Nanobody variants against the bacterial arsenate-mycothiol transferase ArsC2

Target sequence: MKKRVLFLCTGNSCRSQMGEGLLRHQFGDHFEALSAGSKPSGYVHPKAIEAMAELGIDISDYRSKSINEYVPPAGEQPDLVISVCDSAAEECPTFPGKVERIHIPFDDPAHAEGTEEEIMAVFRRVRDEIKAMVEERFGE

Starting nanobody sequence: QVQLQESGGGLVQAGGSLRLSCAASGSISSLDYMGWYRQAPGKQREFVAISRDGFTLAAGSVKGRFTISRDNAKNTVYLQMNSLEPEDTAVYYCNVFQGRDGYWGQGTQVTVSA

Here is the predicted structure of the unmutated complex.
């Protein structure tokens, strides 16, 4: 049985989607990777899609969705929630069963300013930071 | 400020084709993303295809059937949809991401009958 790990951010468009893709790609044989938003944006950000595609990871079929989809009885709760921004940690719902929660915040790349290349560089940096966290926490 | 107008939606039988167009007003660079998302009734909006200079991608669910293209001189993005299936029924939204700003059209309905 795979441990169910859910990445939670506000919009479920960038950071949590990249977390889901990275965990699934690297450790999907051992973990079930999930993501959700406390206030979902309703789309996966194209710069997140491109940043992940650069690593050969396709998240283009992922969905921006509410954390409430994982609150019983609407759905099956996760075993672990990793909140990746401060507001998501505060907005995470109470689950009826045991759910471990950890908070590991990252910059919001969707709020980056600058040229297109400067903004994309922020997406790549945040992607790489999440990748390192996933490797450290879920690797040996 | 970018304003988007989709066109080309409609009713088509399964196996048919449609071509969507989206004209953008305002200043659009070839490095800006232009693309398509869709939303079926009762479902979440999902990515369909995106294009910018140096990067083009279609979602796995439509790869090989849908083709995105752009005419940068006209600030227009197209979606050629072939081999349409009833599961492709949705409102299709044109999208531009320019820096940190995202712009959306009002959508065009595509209905694929069995």
């Amino acid at each position: 049985m795979k441990k169910r790990v859910l990445f939670l951010c506000t919009g479920n468009s960038c950071r949590s989607q990249m977390g889901e893709g990275l965990l699934r790609h690297q450790f999907g044989d051992h973990f079930e990777a999930l993501s959700a938003g406390s206030k979902p944006s309703g789309y996966v950000h194209p710069k997140a899609i491109e940043a992940m595609a650069e690593l050969g990871i396709d998240i283009s079929d992922y969905r921006s969705k509410s954390i409430n989809e994982y609150v019983p009885p609407a759905g099956e709760q996760p075993d672990l929630v990793i909140s990746v921004c401060d507001s998501a940690a505060e907005e995470c719902p109470t689950f009826p069963g045991k759910v471990e929660r950890i908070h590991i915040p990252f910059d919001d790349p969707a709020h980056a300013e600058g040229t297109e290349e400067e903004i994309m560089a922020v997406f790549r940096r945040v992607r790489d930071e999440i990748k390192a966290m996933v490797e450290e926490r879920f690797g040996e | 400020q970018v304003q988007l107008q989709e066109s080309g939606g409609g009713l088509v039988q399964a196996g048919g084709s449609l071509r969507l167009s989206c004209a953008a007003s305002g200043s659009i660079s070839s490095l800006d993303y232009m693309g398509w998302y869709r939303q079926a009734p009762g479902k979440q909006r999902e990515f369909v295809a995106i294009s910018r200079d140096g990067f083009t991608l279609a979602a796995g669910s439509v790869k090989g059937r849908f083709t995105i293209s752009r005419d940068n001189a006209k600030n227009t993005v197209y979606l050629q949809m072939n081999s349409l299936e009833p599961e492709d029924t949705a409102v299709y939204y044109c999208n531009v991401f320019q820096g940190r700003d995202g712009y959306w059209g009002q959508g065009t309905q595509v209905t694929v009958s069995a």

The site on the target spanned Gly42 to Glu50, parts of Asp58 to Glu69, and a glutamate-rich stretch from Ala110 to Arg124. All structures and outcomes were computed, with nothing measured at the bench. Numbering runs sequentially along each chain rather than by an antibody scheme. Every mutation was in the nanobody, and each variant was compared with the baseline, the best design up to that point.

1. Ala58Tyr. This CDR2 alanine only grazed target Ser60. The variant ranked lower. Tyrosine made no better contact despite its size, and the contacts did not explain the drop.

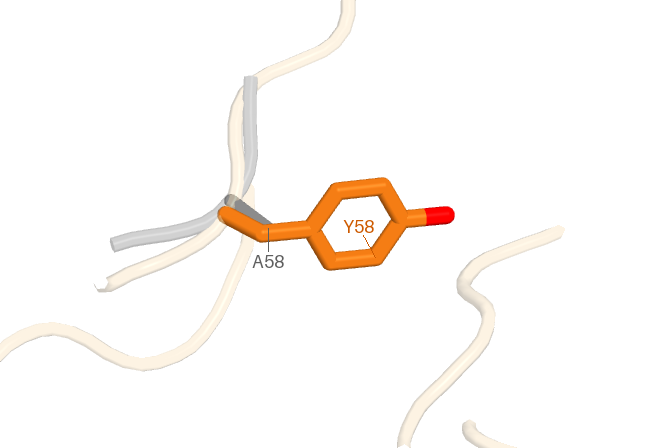
Ala58Tyr, with no target residue near enough to draw; close-ups show old side chains in gray, new ones in orange and target residues in blue. Only one of the repeated predictions is pictured each time, with dashes for its possible hydrogen bonds; a bond that most other predictions lack is treated as absent in the text.

2. Ile50Leu + Phe97Pro + Gly99Ser. Ile50 in CDR2 rested on target Pro46. In CDR3, Phe97 covered target Tyr43, His45 and Pro46, and the Gly99 backbone hydrogen-bonded to target Glu116. The combination was expected to hurt badly. No reliable pose emerged, possibly because proline removed a broad aromatic contact and constrained the loop.

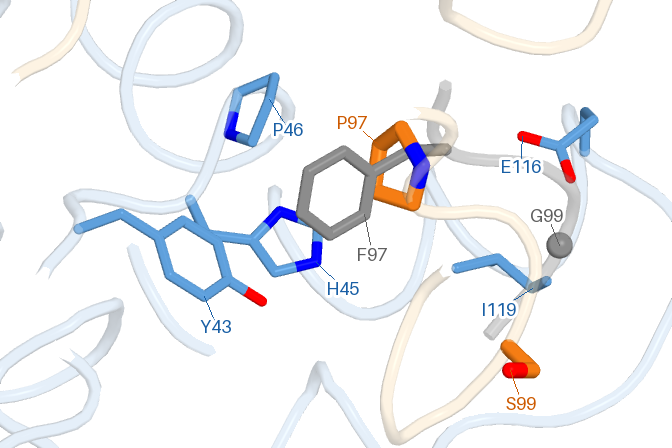
Phe97Pro and Gly99Ser beside target Tyr43, His45, Pro46 and Glu116.

3. Tyr33Phe + Phe55Met + Ala59Asp. Tyr33 in CDR1 lay against target Pro46 and Lys47 and hydrogen-bonded to Glu50. In CDR2, Phe55 contacted target Glu50 and Ala53, while Ala59 brushed Ser60 and Asp61. This variant ranked far lower. Phe33 still packed but had no hydroxyl for target Glu50, and Met55 lost Ala53. Asp59 hydrogen-bonded to target Ser60, while the neighboring Gly60 lost its backbone bond to target Asp61. The lost hydrogen bonds may have outweighed the gains.

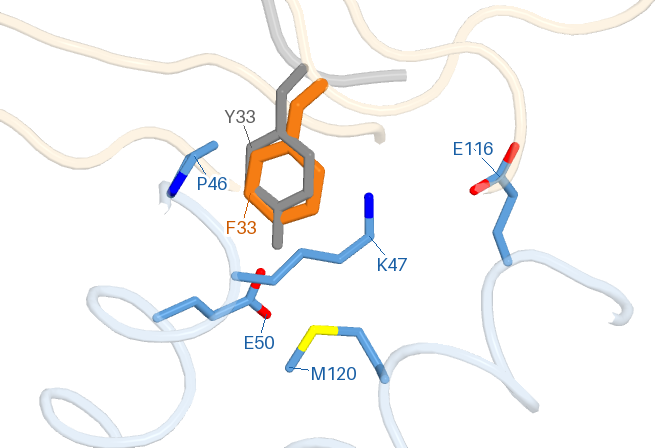
Tyr33Phe among target Pro46, Lys47, Glu50 and Met120.

4. Tyr33Gly + Phe97Glu. Both original rings leaned on target Pro46 and its neighbors. Replacing them was expected to hurt greatly. The model could not place the nanobody with confidence, probably because neither glycine nor a carboxylate could supply that packing surface.

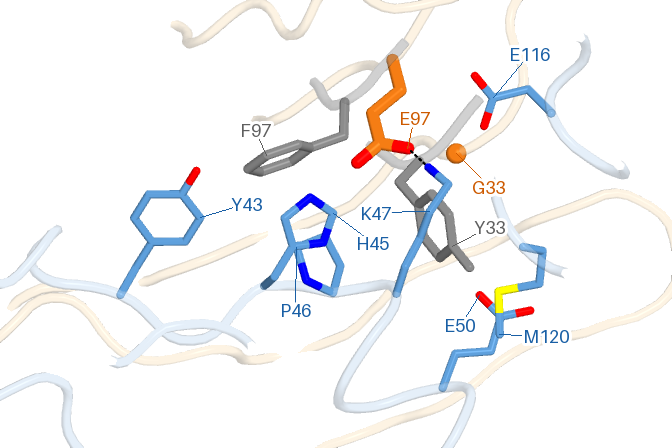
Tyr33Gly and Phe97Glu near target Tyr43, His45, Pro46, Lys47 and Glu50.

5. Arg52Lys. This CDR2 arginine formed a salt bridge with target Glu50. Lysine ranked lower. It bridged both Glu50 and Glu116, but the target contacts from Phe55 to Ala53, Phe97 to Tyr43 and Gly99 to Glu116 disappeared. Positive charge alone seemed insufficient, and arginine's reach and flat guanidinium group may have fitted better.

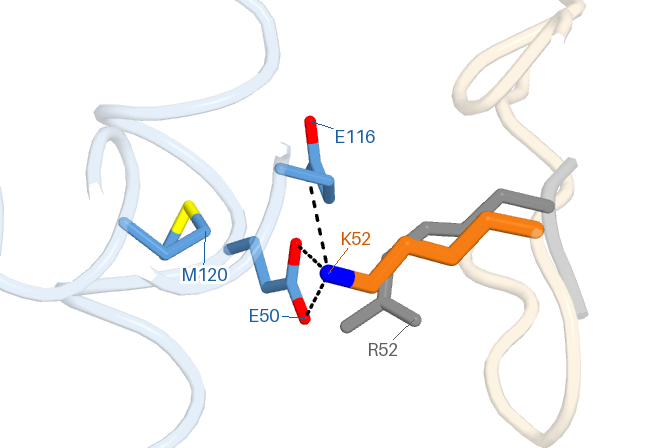
Arg52Lys with target Glu50, Glu116 and Met120.

6. Leu57Asn. Leu57 in CDR2 lay just within reach of target Ile49 and Ser60. The mutation was expected to hurt. Asparagine stayed equally marginal, although Phe55 picked up target Ile49. A polar amide may have been a poor neighbor for that hydrophobic side chain.

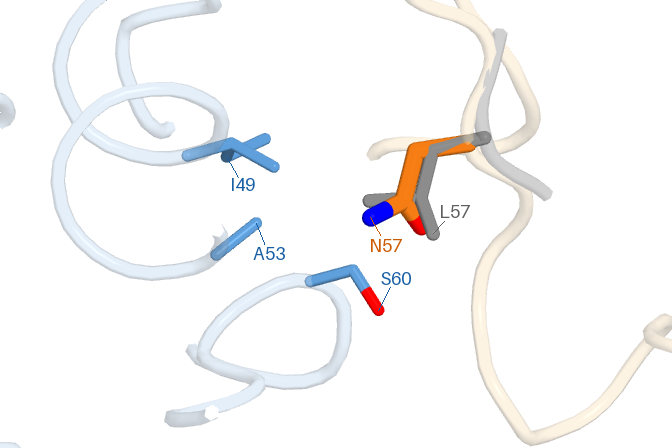
Leu57Asn near target Ile49, Ala53 and Ser60.

7. Ala58His + Phe97Arg. Ala58 skimmed target Ser60, and Phe97 sat on target Tyr43, His45 and Pro46. The pair ranked far below the baseline. The pose became uncertain, plausibly because a flexible, charged chain was a poor match for those rings, though His58 may also have contributed.

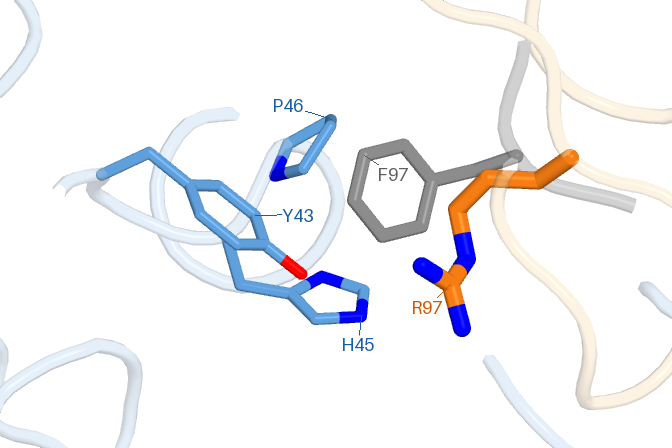
Phe97Arg facing target Tyr43, His45 and Pro46.

8. Asp32Asn + Arg52Gly + Gly99Thr. Asp32 in CDR1 sat near the like charge of target Glu116, Gly99 bonded to that same residue, and Arg52 paired with target Glu50. Together the mutations were expected to hurt. Asn32 replaced the repulsion with a hydrogen bond, but Gly52 and Thr99 had no stable partners, and framework Tyr37 and Phe47 lost contacts. Those losses probably exceeded the local gain.

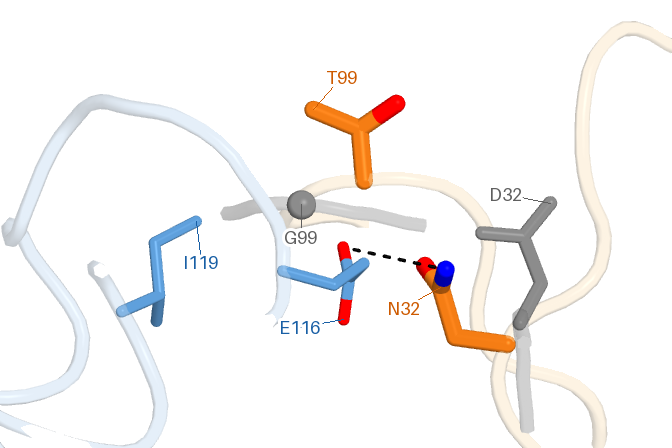
Asp32Asn and Gly99Thr with target Glu116 and Ile119.

9. Arg100Leu. This CDR3 arginine lay against target Glu113 in a salt bridge. Leucine ranked higher and joined the baseline. It nestled among target Ala110, His111, Ala112, Ile119 and Phe123. Covering this largely nonpolar patch apparently repaid the loss of the salt bridge, of Tyr37's packing on target Tyr43, and of Gly60's bond to target Asp61.

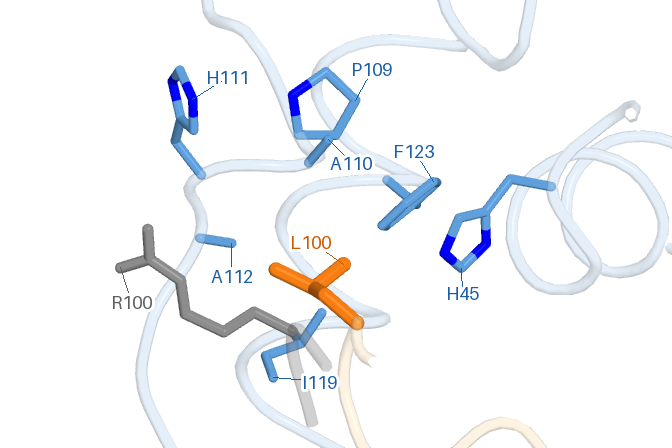
Arg100Leu among target Ala110, His111, Ala112, Ile119 and Phe123.

10. Ala58Tyr. In the Leu100 baseline, Ala58 had no persistent target contact. Tyrosine was again expected to hurt. It found no partner either, and framework Phe47 came away from target Ile49, suggesting an indirect cost of the added bulk.

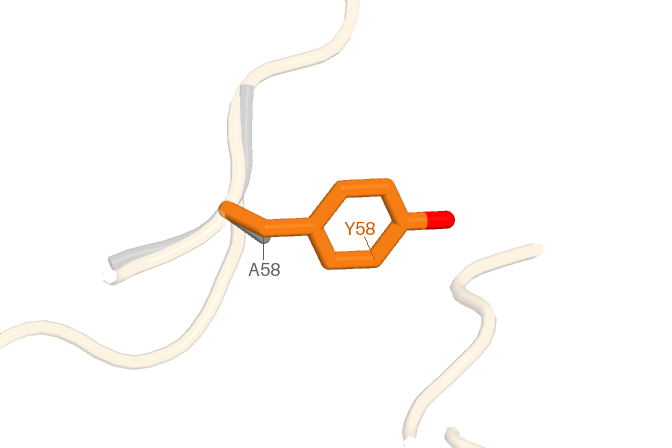
Ala58Tyr, with no target residue within drawing range.

11. Tyr33Val + Arg52Lys + Gln98Lys. Tyr33 and Arg52 both held target Glu50, while Gln98 in CDR3 scarcely reached target Glu116. The ranking fell steeply. No dependable pose was found. Lys52 had already ranked lower alone, and losing the tyrosine's ring and hydroxyl probably added to the cost.

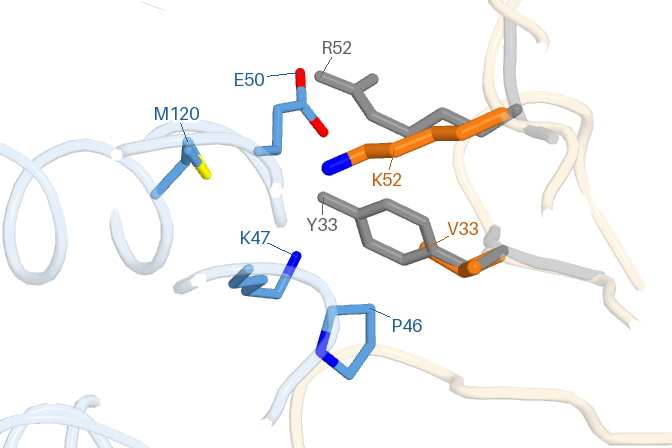
Tyr33Val and Arg52Lys overlaid on the baseline pose, with target Pro46, Lys47, Glu50 and Met120.

12. Ile50Val + Leu100Arg. Ile50 pressed on target Pro46, and Leu100 occupied the patch around target Ile119 and Phe123. The pair was expected to help and became the baseline. Val50 only brushed Pro46, and Arg100 regained its salt bridge to target Glu113. Tyr37, Gln44 and Leu57 gained contacts with target Tyr43, Glu69 and Ile49, respectively. With arginine restored, Ile50Val was the only difference from the start, so the net gain over that design belonged to valine. Its smaller size may have let neighboring residues settle closer.

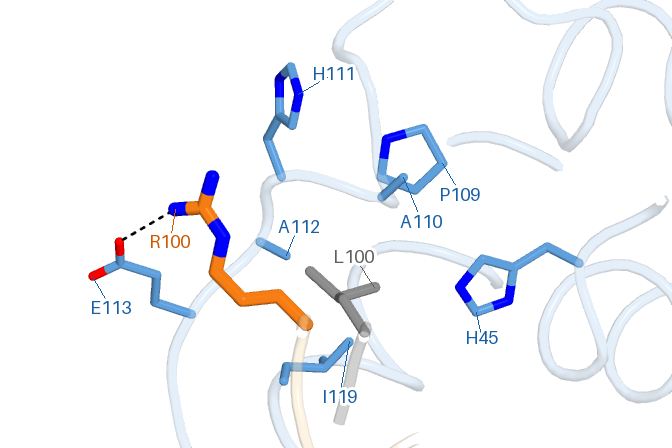
Leu100Arg near target His111, Ala112, Glu113 and Ile119.

13. Arg52Asn + Phe55Gly + Phe97Trp. Arg52 bridged target Glu50 while lying near the like-charged Arg124. Phe55 contacted target Glu50 and Ala53, and Phe97 covered Tyr43, His45 and Pro46. This set ranked much lower. Trp97 kept the same partners, but Asn52 offered only a hydrogen bond to Glu50 and Gly55 made no lasting contact. Nanobody residues 59 to 61 also lost their hold on target Ser60 and Asp61. The weakened CDR2 contacts were a plausible cause, though tryptophan was not tested alone.

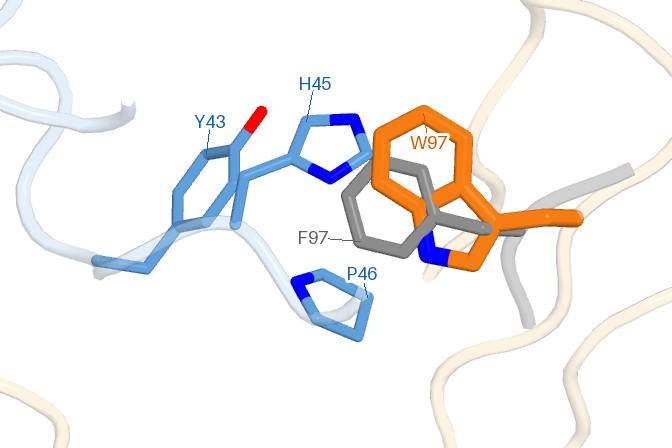
Phe97Trp against target Tyr43, His45 and Pro46.

14. Tyr33Arg + Ala59Pro. Tyr33 lay across target Pro46, Lys47 and Glu50, hydrogen-bonding to the last, and Ala59 now rested on target Ser60. These mutations were expected to hurt severely. The complex had no trustworthy pose. Arginine may have been repelled by target Lys47, and proline may have distorted the backbone.

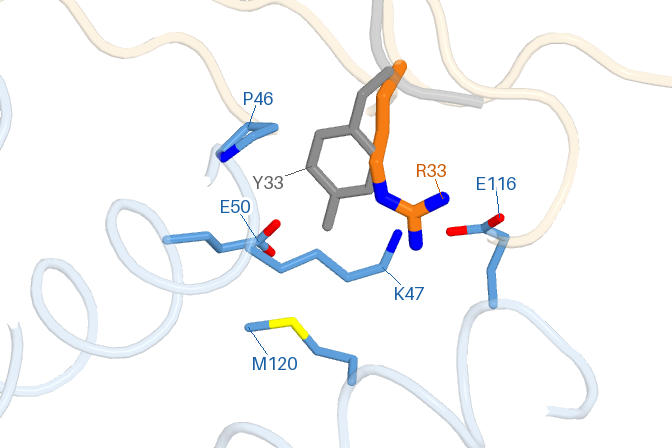
Tyr33Arg superposed on the baseline pose, with target Pro46, Lys47 and Glu50.

15. Tyr33Arg + Phe97Met. The two aromatic residues shared target Pro46, with Tyr33 extending to Glu50 and Phe97 to Tyr43. The variant fell far down the ranking. Its placement was again unreliable, suggesting that flexible chains could not stand in for both rings.

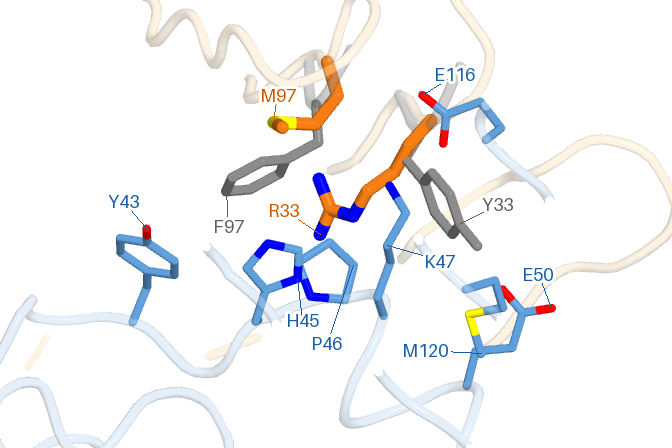
Tyr33Arg and Phe97Met laid over the baseline pose, with target Tyr43, His45, Pro46, Lys47 and Glu50.

16. Val50Ala + Phe55Leu + Gly99Ala. Val50 grazed target Pro46, Phe55 contacted target Glu50 and Ala53, and the Gly99 backbone bonded to target Glu116. The trio ranked higher and was kept. Ala50 still grazed Pro46, Leu55 retained Glu50, and Ala99 preserved the backbone bond. Leu57 gained target Pro46 and Glu50, and Arg100 gained His111, while Ala59 and Ser61 each lost a contact. Smaller side chains at 50 and 55 may have made room for Leu57, but no mutation could be credited individually.

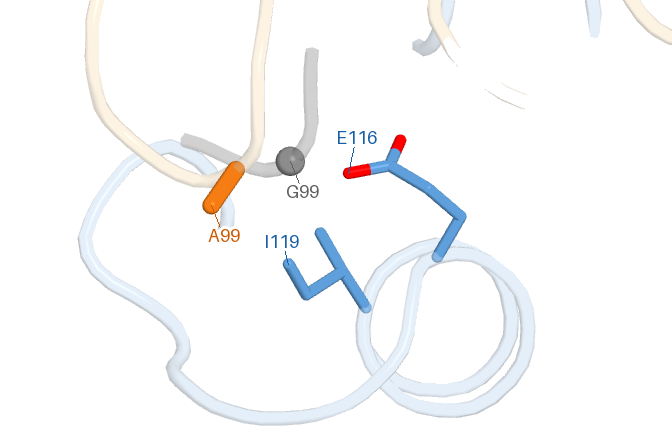
Gly99Ala beside target Glu116 and Ile119.

Variant 16 was the best design overall, differing from the start by Ile50Ala + Phe55Leu + Gly99Ala. It ranked far higher than the starting nanobody, with a confidently predicted interface.

Final sequence: QVQLQESGGGLVQAGGSLRLSCAASGSISSLDYMGWYRQAPGKQREFVAASRDGLTLAAGSVKGRFTISRDNAKNTVYLQMNSLEPEDTAVYYCNVFQARDGYWGQGTQVTVSA

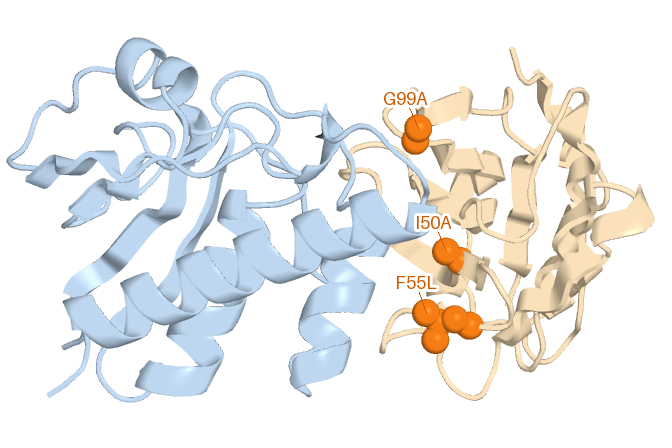
The final complex, with the target in pale blue, the nanobody in pale orange and side chains that differ from the start as orange spheres.

Against this target, the predictions favored an aromatic core, with nanobody Tyr33 and Phe97 around target Pro46, Tyr33 hydrogen-bonding to target Glu50, and framework Tyr37 and Trp104 on target Tyr43. Every variant that replaced Tyr33 or Phe97 ranked far lower, although each also carried other mutations. Arginine was preferred at 52, where it finally paired with target Glu50 and Glu117. Position 100 accepted either arginine for target Glu113 or leucine for the nearby nonpolar patch.

Around that core, the predictions favored a small nonpolar residue at 50, leucine at 57 beside target Ile49, a hydrophobic residue at 55, and glycine or alanine at 99 with its backbone bonded to target Glu116. They argued against bulk at 58, a polar amide at 57, and giving up the core rings or Arg52, even in exchange for new polar contacts.